# Shaping an antibody against a Chelativorans DUF1344 protein

The target, a DUF1344 domain-containing protein from Chelativorans: MRTLLGAVALLAISAAPGFAEQVTDVIEDMNERANTLKLQDGSEYILPETFSLDTVKVGDTVVITYEQGEGGQKIATEVQLQR

The starting antibody Fv: VH: EVQLVESGGGLVQPGGSLRLSCSASGFTFGVNAIHWVRQVPGKGLVWISFTDGSGSKIAYADSVRGRFIISRDNAKNTLYLEMNNLRGEDTAVYYCARLPYTGTDWGQGTLVTVSS VL: DIQLTQSPDSLAVSLGERATINCKSSQSLFRENIGKDLLNWYQQRPGQPPRLLIHWTSSRASGVPDRFSGSGFGTDFTLTITSLQAEDVAIYYCQQSLKLPYTFGQGTKLEIK

The predicted pose of the binder on its target:
């Protein structure tokens, strides 16, 4: 896979508690107001405030690096579009 | 279609035990945290417990800690709530749900009645 | 634990009119790394499970009509229903997802006047 946003990978190394995990799947829904992505596997990800939803669309395959917060919330630290 | 279906409710005497199940379909169960929430008939909603997708993170409300055990079997797409030493105050409709989730993912509930 | 207090406990509103429900939190619901207040609104029609209306203060959940809106910040939040319909008769709950245990408001019963 060729990285379209190779320079962005440096921000994914967050010092947040817990373990970073990664998922690859197709975007099923997006909520711009809440800044969330829902994938076809039914999981939902909270995006960083700095991430622009203009860079992806429903139907895109993405790789999301994330951590888990309170109550099992999935907080994305990086989102990469996969060709 | 996403579904969560609770089962195992019924009438039980104080001090008794009961095991609830929540069967899931329409999404990948093993990557989703699931919560138990209960509602005394005619009253409000009260959070009880959750486990994360792997089953490694677990938390309980103080009112049930030590008496209730949450677990999941990801091979069977099923969440469980083992309820021990039941009291009258545990009488409620029990829901499993994804929380918070921007889709619709609450089950229909199963009634547990604790009465002599 | 974070306490949520709704007001009013019940209200009656004529069809087509506006209903306003308030929720006050015992502490701020703002989460800095997300930049949002983690306050949700649920509708529960008689005999049904709860349904999410508003995610994180102001974002409507999928399939929720435009007449439902949310606002607020910090500790003070509002659910507004415009152009009230008969199908909106329900109990409405606010819920916080900032800290475990997640907590709900006591509910507000909405009726047609």
């Amino acid at each position: 896979m060729r990285t379209l946003l190779g320079a962005v990978a440096l921000l994914a190394i967050s010092a947040a508690p817990g373990f970073a995990e990664q998922v690859t799947d197709v975007i099923e829904d997006m909520n711009e107001r809440a800044n969330t992505l829902k994938l076809q596997d039914g999981s939902e990800y909270i995006l960083p405030e700095t991430f622009s939803l203009d860079t992806v669309k429903v139907g895109d395959t993405v790789v999301i690096t994330y951590e888990q917060g309170e109550g099992g919330q999935k907080i994305a630290t990086e989102v990469q579009l996969q060709r | 279609e996403v579904q969560l279906v609770e089962s195992g409710g019924g009438l039980v005497q104080p001090g008794g035990s009961l095991r609830l199940s929540c069967s899931a379909s329409g999404f990948t169960f093993g990557v989703n945290a699931i919560h138990w929430v209960r509602q005394v008939p005619g009253k409000g909603l009260v959070w009880i417990s959750f486990t994360d997708g792997s089953g490694s993170k677990i938390a309980y409300a103080d009112s049930v800690r030590g008496r209730f055990i949450i677990s999941r079997d990801n091979a069977k797409n099923t969440l469980y709530l083992e309820m021990n030493n039941l009291r009258g105050e545990d009488t409620a409709v029990y829901y499993c749900a994804r929380l918070p989730y921007t889709g619709t993912d609450w089950g229909q509930g199963t009634l547990v009645t604790v009465s002599s | 634990d974070i306490q949520l207090t709704q007001s009013p406990d019940s209200l009656a509103v004529s069809l087509g009119e506006r209903a306003t429900i308030n929720c006050k939190s015992s502490q701020s619901l703002f989460r800095e790394n997300i930049g949002k207040d983690l306050l949700n609104w649920y509708q529960q029609r008689p005999g049904q499970p709860p349904r999410l209306l508003i995610h994180w203060t102001s974002s409507r959940a999928s399939g929720v009509p435009d007449r439902f809106s949310g606002s607020g910040f910090g500790t003070d939040f509002t659910l507004t229903i415009t152009s009230l319909q008969a199908e909106d008769v329900a109990i409405y709950y606010c819920q916080q997802s900032l800290k475990l245990p997640y907590t709900f408001g006591q509910g507000t019963k909405l009726e047609i006047k």

The heavy chain meets target Asp41 through Glu44, the light chain covers Ala34 and Ile46, and both reach the turn from Glu70 to Lys74. Antibody residues are marked heavy or light and numbered sequentially along each chain; unmarked residues are the target's. Every structure and outcome here is computed, and none is measured. Each design modifies the best so far, the incumbent.

## 1. Heavy p.Phe50Val/light p.Gly35Tyr

Heavy Phe50 (CDR-H2) rests on Gly71, and light Gly35 (CDR-L1) grazes Glu49. What if one shrinks and the other grows?

The pair is predicted to be harmless, without gain, so the incumbent stays. Both contacts persist, suggesting that valine can cover Gly71 too, and heavy Asp52 gains a hydrogen bond to Gln68.

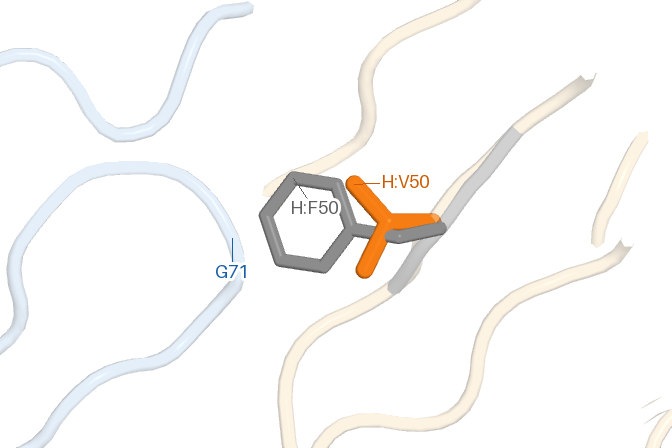
Heavy p.Phe50Val beside Gly71, with the old side chain gray, the new orange and the target blue. The close-ups each come from a single predicted structure, whose polar contacts are dashed; only those that persist from model to model count as bonds in the text.

## 2. Heavy p.Pro100Arg/light p.Leu100Arg

Heavy Pro100 (CDR-H3) brushes Glu44 and Gln73; light Leu100 (CDR-L3) covers Gly71 and hydrogen-bonds to Glu70 through its backbone. Do arginines suit these acidic neighbors?

The design is predicted to bind worse. No reliable pose emerges to explain why, though bulk may outweigh charge attraction.

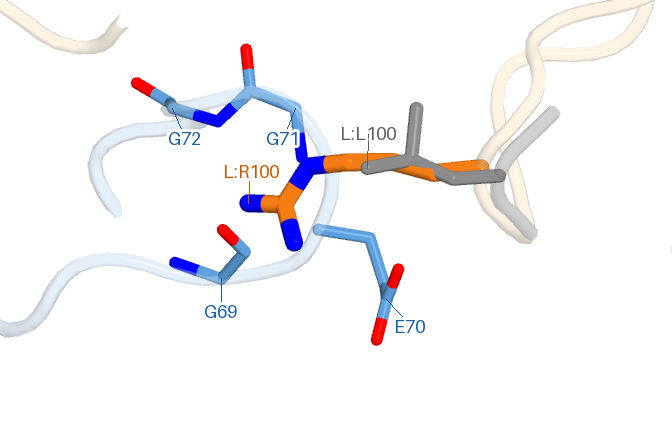
Light p.Leu100Arg overlaid near Glu70 and Gly71.

## 3. Light p.Lys36Trp/p.Tyr102Asn

Light Lys36 (CDR-L1) skims Arg33, while light Tyr102 (CDR-L3) hydrogen-bonds to Gln73 and the Glu70 backbone. Can tryptophan and asparagine take over?

These substitutions are predicted to be harmful, and the pose becomes uncertain. Asparagine may be too short to make tyrosine's bonds.

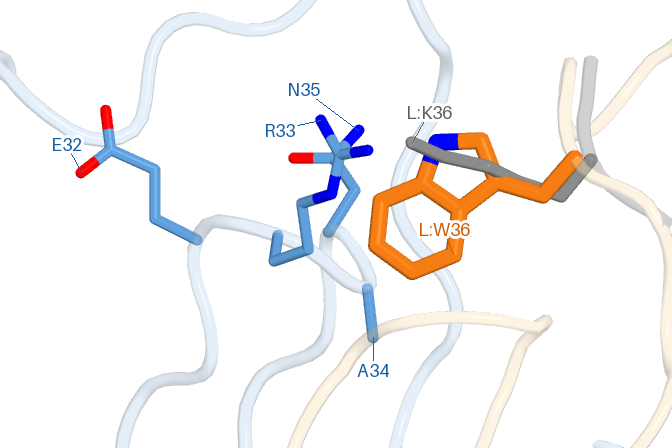
Light p.Lys36Trp overlaid near Arg33 and Ala34.

## 4. Heavy p.Thr28His/light p.Leu100Gln

Heavy Thr28 (CDR-H1) lies against Asp41, their backbones hydrogen-bonded, and light Leu100 covers Gly71. How do histidine and glutamine fare?

The antibody is predicted to bind far worse. With no dependable structure, neither substitution can be singled out.

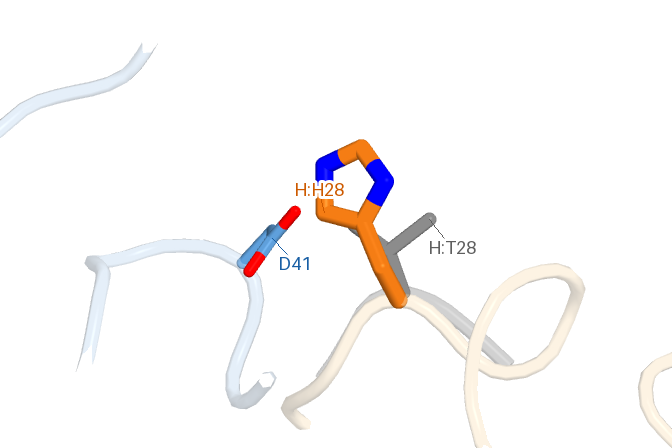
Heavy p.Thr28His overlaid near Asp41.

## 5. Heavy p.Asn32Arg/p.Pro100Gly

Heavy Asn32 (CDR-H1) just reaches Gly42 and Ser43, as heavy Pro100 does Glu44 and Gln73. What do a long cation and a flexible glycine bring?

Together they are predicted to be harmful. The pose is unresolved; arginine might crowd the site, or glycine loosen CDR-H3.

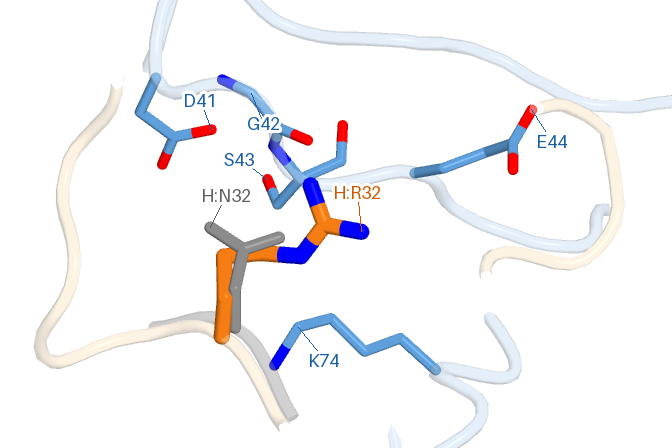
Heavy p.Asn32Arg overlaid near Asp41, Gly42 and Ser43.

## 6. Heavy p.Thr28Asn/light p.Arg31Ser

Heavy Thr28 contacts Asp41, and light Arg31 (CDR-L1) hydrogen-bonds to Gln73. Will other polar residues serve?

This design is predicted to bind worse and cannot be placed reliably. Serine plausibly falls short of Gln73.

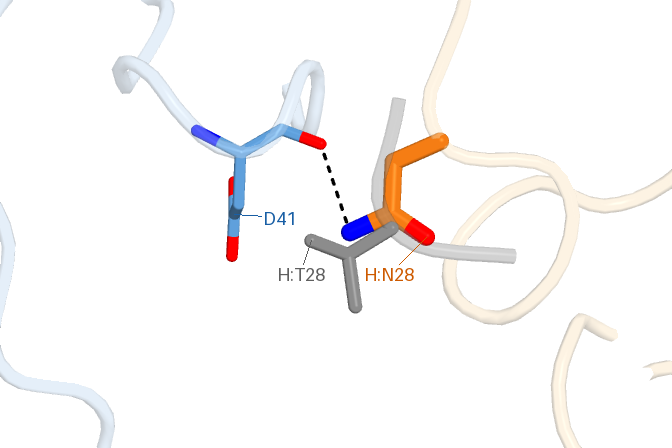
Heavy p.Thr28Asn beside Asp41.

## 7. Heavy p.Val31His/light p.Leu38Tyr

Heavy Val31 (CDR-H1) bonds to Lys74 through its backbone, and light Leu38 (CDR-L1) grazes Gln73. What happens with polar rings at both?

The design is predicted to bind far better and becomes the incumbent. Heavy His31 keeps the Lys74 bond and adds packing and a hydrogen bond with Asp41. Light Tyr38 leans on Gln73, while heavy Asn32 now bonds to the Asp41 backbone and touches Ser43. Histidine offers a hydrogen-bond donor that valine's side chain lacks, which probably suits aspartate, though either substitution may drive the gain.

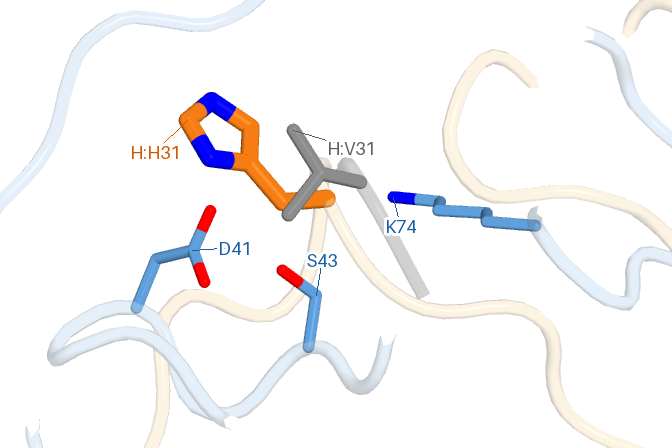
Heavy p.Val31His with Asp41, Ser43 and Lys74.

## 8. Heavy p.Tyr101Trp/light p.Lys36Phe

Heavy Tyr101 (CDR-H3) rests on Glu44, and light Lys36 now on Ala34. Is there room for more aromatic surface?

The combination is predicted to be harmful. Heavy Trp101 adds Ile46 and Gln73 to its contacts and light Phe36 adds Asn35, while light Tyr102 loses packing against Glu70. The contacts do not clearly explain the decline.

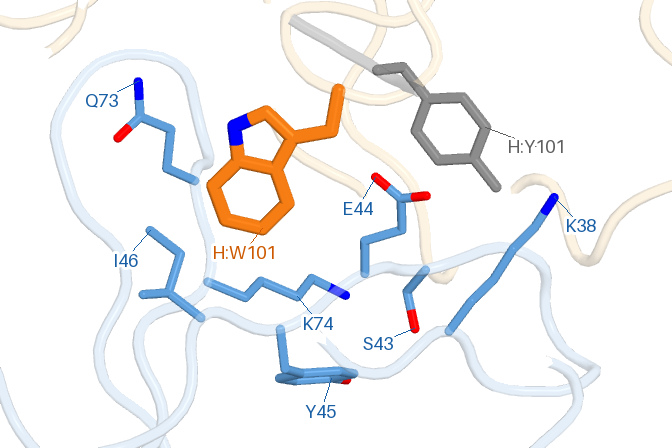
Heavy p.Tyr101Trp with Glu44, Ile46 and Gln73.

## 9. Heavy p.Asn32Arg/p.His35Tyr

In CDR-H1, heavy Asn32 and heavy His35 hydrogen-bond to the backbones of Asp41 and Gly71, respectively. Can longer side chains do the same?

The result is predicted to bind far worse, with no trustworthy pose. These close approaches to the target backbone may leave little room.

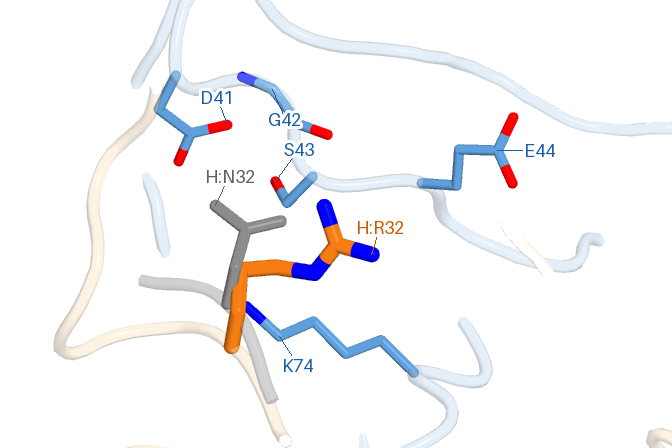
Heavy p.Asn32Arg overlaid near Asp41 and Ser43.

## 10. Heavy p.Phe50Gln/p.Lys57Gln

In CDR-H2, heavy Phe50 covers Gly71 and heavy Lys57 brushes Gln68. What if both become glutamine?

The change is predicted to be very harmful, leaving the pose in doubt. Since valine is tolerated in design 1, heavy position 50 may need a nonpolar surface.

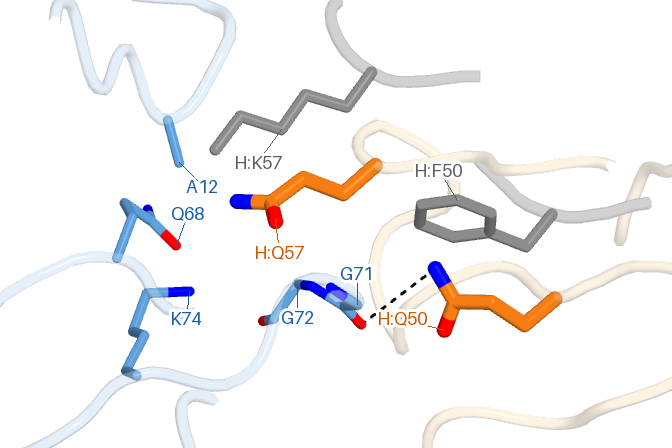
Heavy p.Phe50Gln/p.Lys57Gln with Gln68 and Gly71.

## 11. Heavy p.Tyr101Trp/p.Gly103Ser

In CDR-H3, heavy Tyr101 touches Glu44, while heavy Gly103 has no lasting contact. How does tryptophan fare alongside serine?

This pair is predicted to be helpful and joins the incumbent. Heavy Trp101 spans Glu44 to Ile46 and Gln73 to Ile75, hydrogen-bonding to the Lys74 backbone and, through its own backbone, to Glu44. Heavy Ser103 only skims Glu44. Heavy Asn32 loses its Ser43 packing, and heavy Arg98 nears the similarly charged Lys38.

The broad indole probably helps by bridging two strands. Design 8 also has it, so context appears to matter: serine may position the loop, or light Phe36 may be costly.

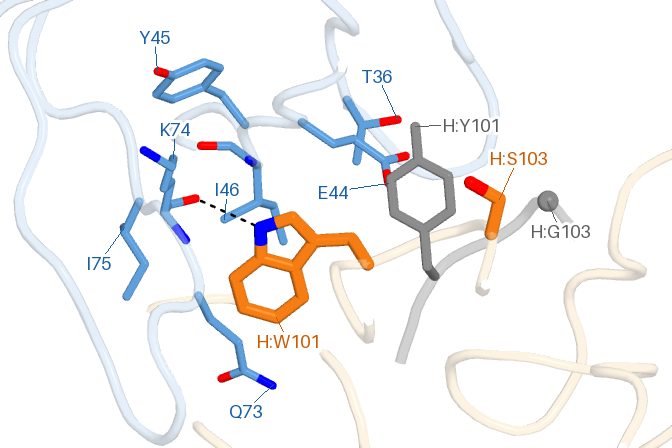
Heavy p.Tyr101Trp/p.Gly103Ser with Glu44, Ile46 and Lys74.

## 12. Light p.Arg31Pro/p.Tyr102Asp

Light Arg31 now lacks a stable contact, while light Tyr102 still bonds to Glu70 and Gln73. What do proline and aspartate do here?

The antibody is predicted to bind far worse. Neither new residue holds the target, and heavy His35 and heavy Phe50 lose Gly71, although some light-chain contacts form elsewhere. As in design 3, shortening the tyrosine may unsettle the grip on the turn.

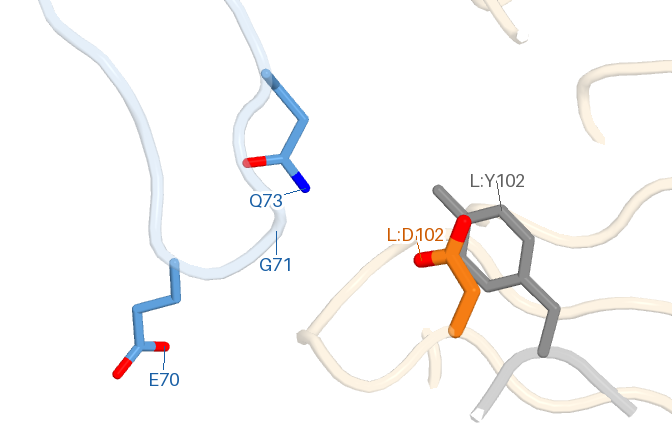
Light p.Tyr102Asp with Glu70, Gly71 and Gln73.

## 13. Heavy p.Asn32Val/p.Thr102Ala

Heavy Asn32 bonds to the Asp41 backbone; heavy Thr102 (CDR-H3) touches Thr36 and bonds to Glu44 through both side chain and backbone. Can nonpolar residues replace them?

Doing so is predicted to be harmful. Both side-chain hydrogen bonds vanish, a likely cause, and heavy Trp101 loses packing against Lys74 and Ile75.

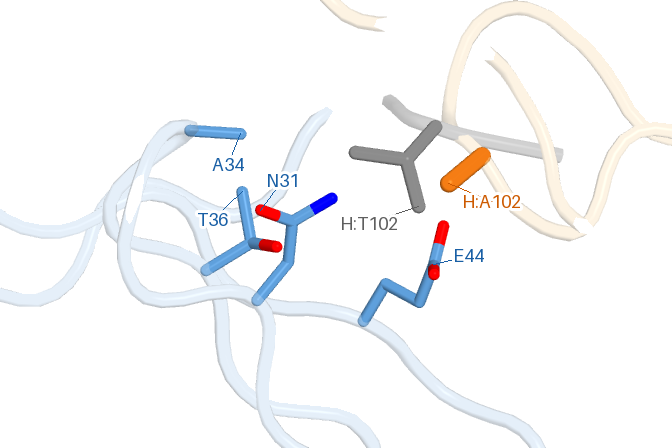
Heavy p.Thr102Ala with Thr36 and Glu44.

## 14. Heavy p.Phe50Thr/light p.Ser97Gly

Heavy Phe50 covers Gly71, and the backbone of light Ser97 (CDR-L3) bonds to Gln73. What follows from trimming both?

The design is predicted to bind far worse. Both positions keep only glancing contact, and light Leu100 and light Tyr102 lose their Glu70 bonds. Threonine is about the size of the tolerated valine, so its polarity, or glycine's flexibility, may be responsible.

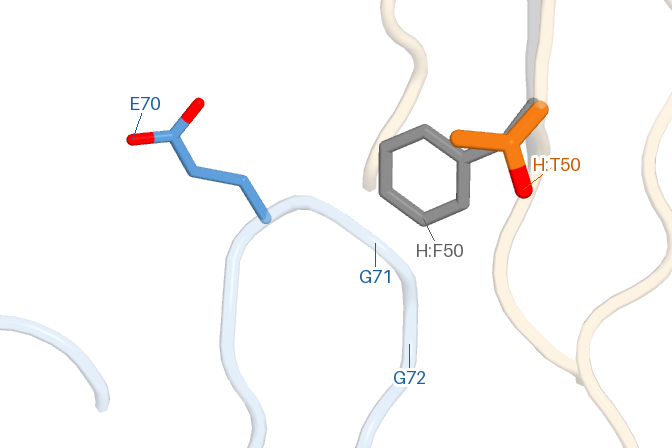
Heavy p.Phe50Thr with Glu70, Gly71 and Gly72.

## 15. Heavy p.Asn32Thr/light p.Leu100Asp

Heavy Asn32 bonds to Asp41, and light Leu100 lies against Glu70 and Gly71. How do threonine and aspartate compare?

They are predicted to be very harmful. Heavy Thr32 trades the Asp41 bond for Ser43 packing, and heavy Trp101 loses Tyr45 and Lys74. Light Asp100 gains a bond to the Gly71 backbone but sits close to Glu70, where the negative charges probably repel.

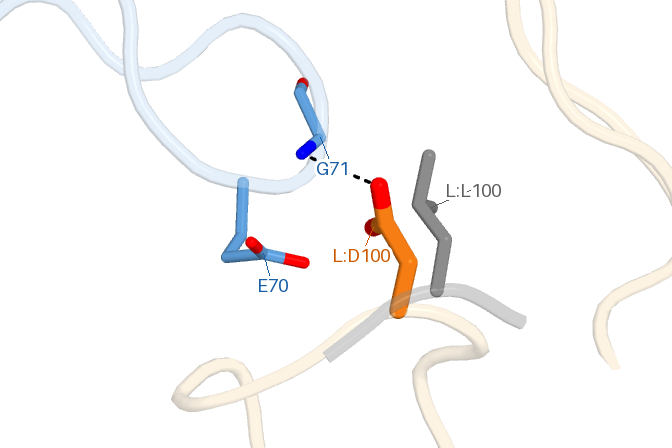
Light p.Leu100Asp with Glu70 and Gly71.

## 16. Heavy p.Leu99Met/p.Pro100Leu

In CDR-H3, heavy Leu99 makes no consistent contact and heavy Pro100 grazes Glu44. What about different nonpolar residues?

This design is predicted to bind better and becomes the incumbent. Heavy Leu100 settles against Glu44, heavy Met99 stays off the target, and heavy Arg98 is no longer close to Lys38. Added packing and eased repulsion may both contribute.

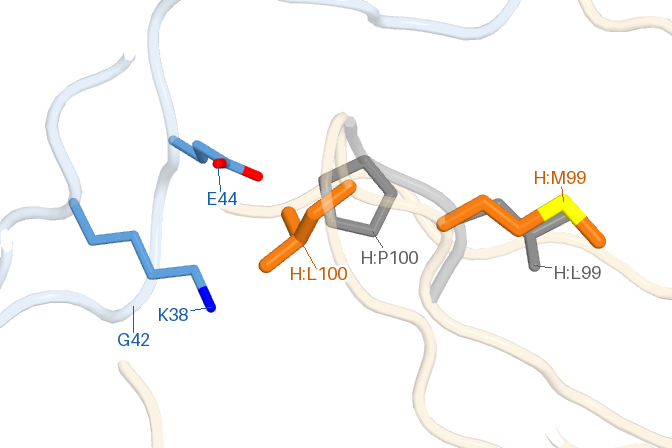
Heavy p.Leu99Met/p.Pro100Leu with Lys38, Gly42 and Glu44.

## What the target wants

Design 16 is the best overall and is predicted to bind far better than the start. It carries heavy p.Val31His/p.Leu99Met/p.Pro100Leu/p.Tyr101Trp/p.Gly103Ser and light p.Leu38Tyr.

Its sequence: VH: EVQLVESGGGLVQPGGSLRLSCSASGFTFGHNAIHWVRQVPGKGLVWISFTDGSGSKIAYADSVRGRFIISRDNAKNTLYLEMNNLRGEDTAVYYCARMLWTSTDWGQGTLVTVSS VL: DIQLTQSPDSLAVSLGERATINCKSSQSLFRENIGKDYLNWYQQRPGQPPRLLIHWTSSRASGVPDRFSGSGFGTDFTLTITSLQAEDVAIYYCQQSLKLPYTFGQGTKLEIK

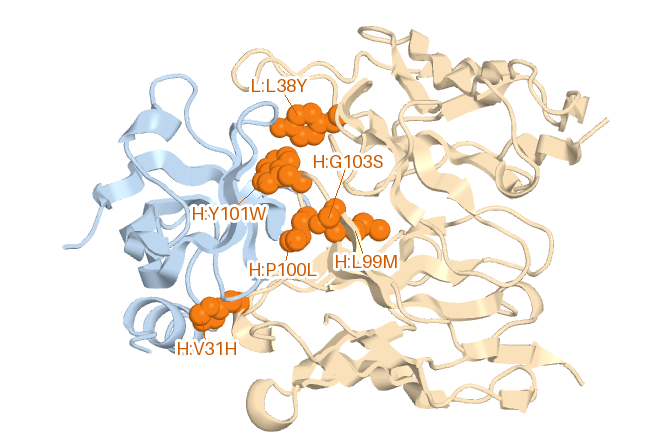
The final complex, with the target pale blue, the antibody pale orange and substituted side chains as orange spheres.

Substitutions come in pairs here, so individual preferences are inferences. At Asp41, the predictions favor hydrogen bonds from heavy His31, heavy Asn32 and the backbone of heavy Thr28. At Glu44, they favor nonpolar packing from heavy Leu100, a hydroxyl from heavy Thr102 and the strand-bridging ring of heavy Trp101, accompanied by heavy Ser103. Around Glu70 and Gly71, they favor keeping heavy His35 and light Tyr102 to bond with the target backbone, flanked by nonpolar heavy Phe50 and light Leu100.

The predictions argue against shortening light Tyr102, placing polar or charged residues at heavy 50 or light 100, and putting arginine at heavy 32 or heavy 100 merely because acidic residues lie nearby.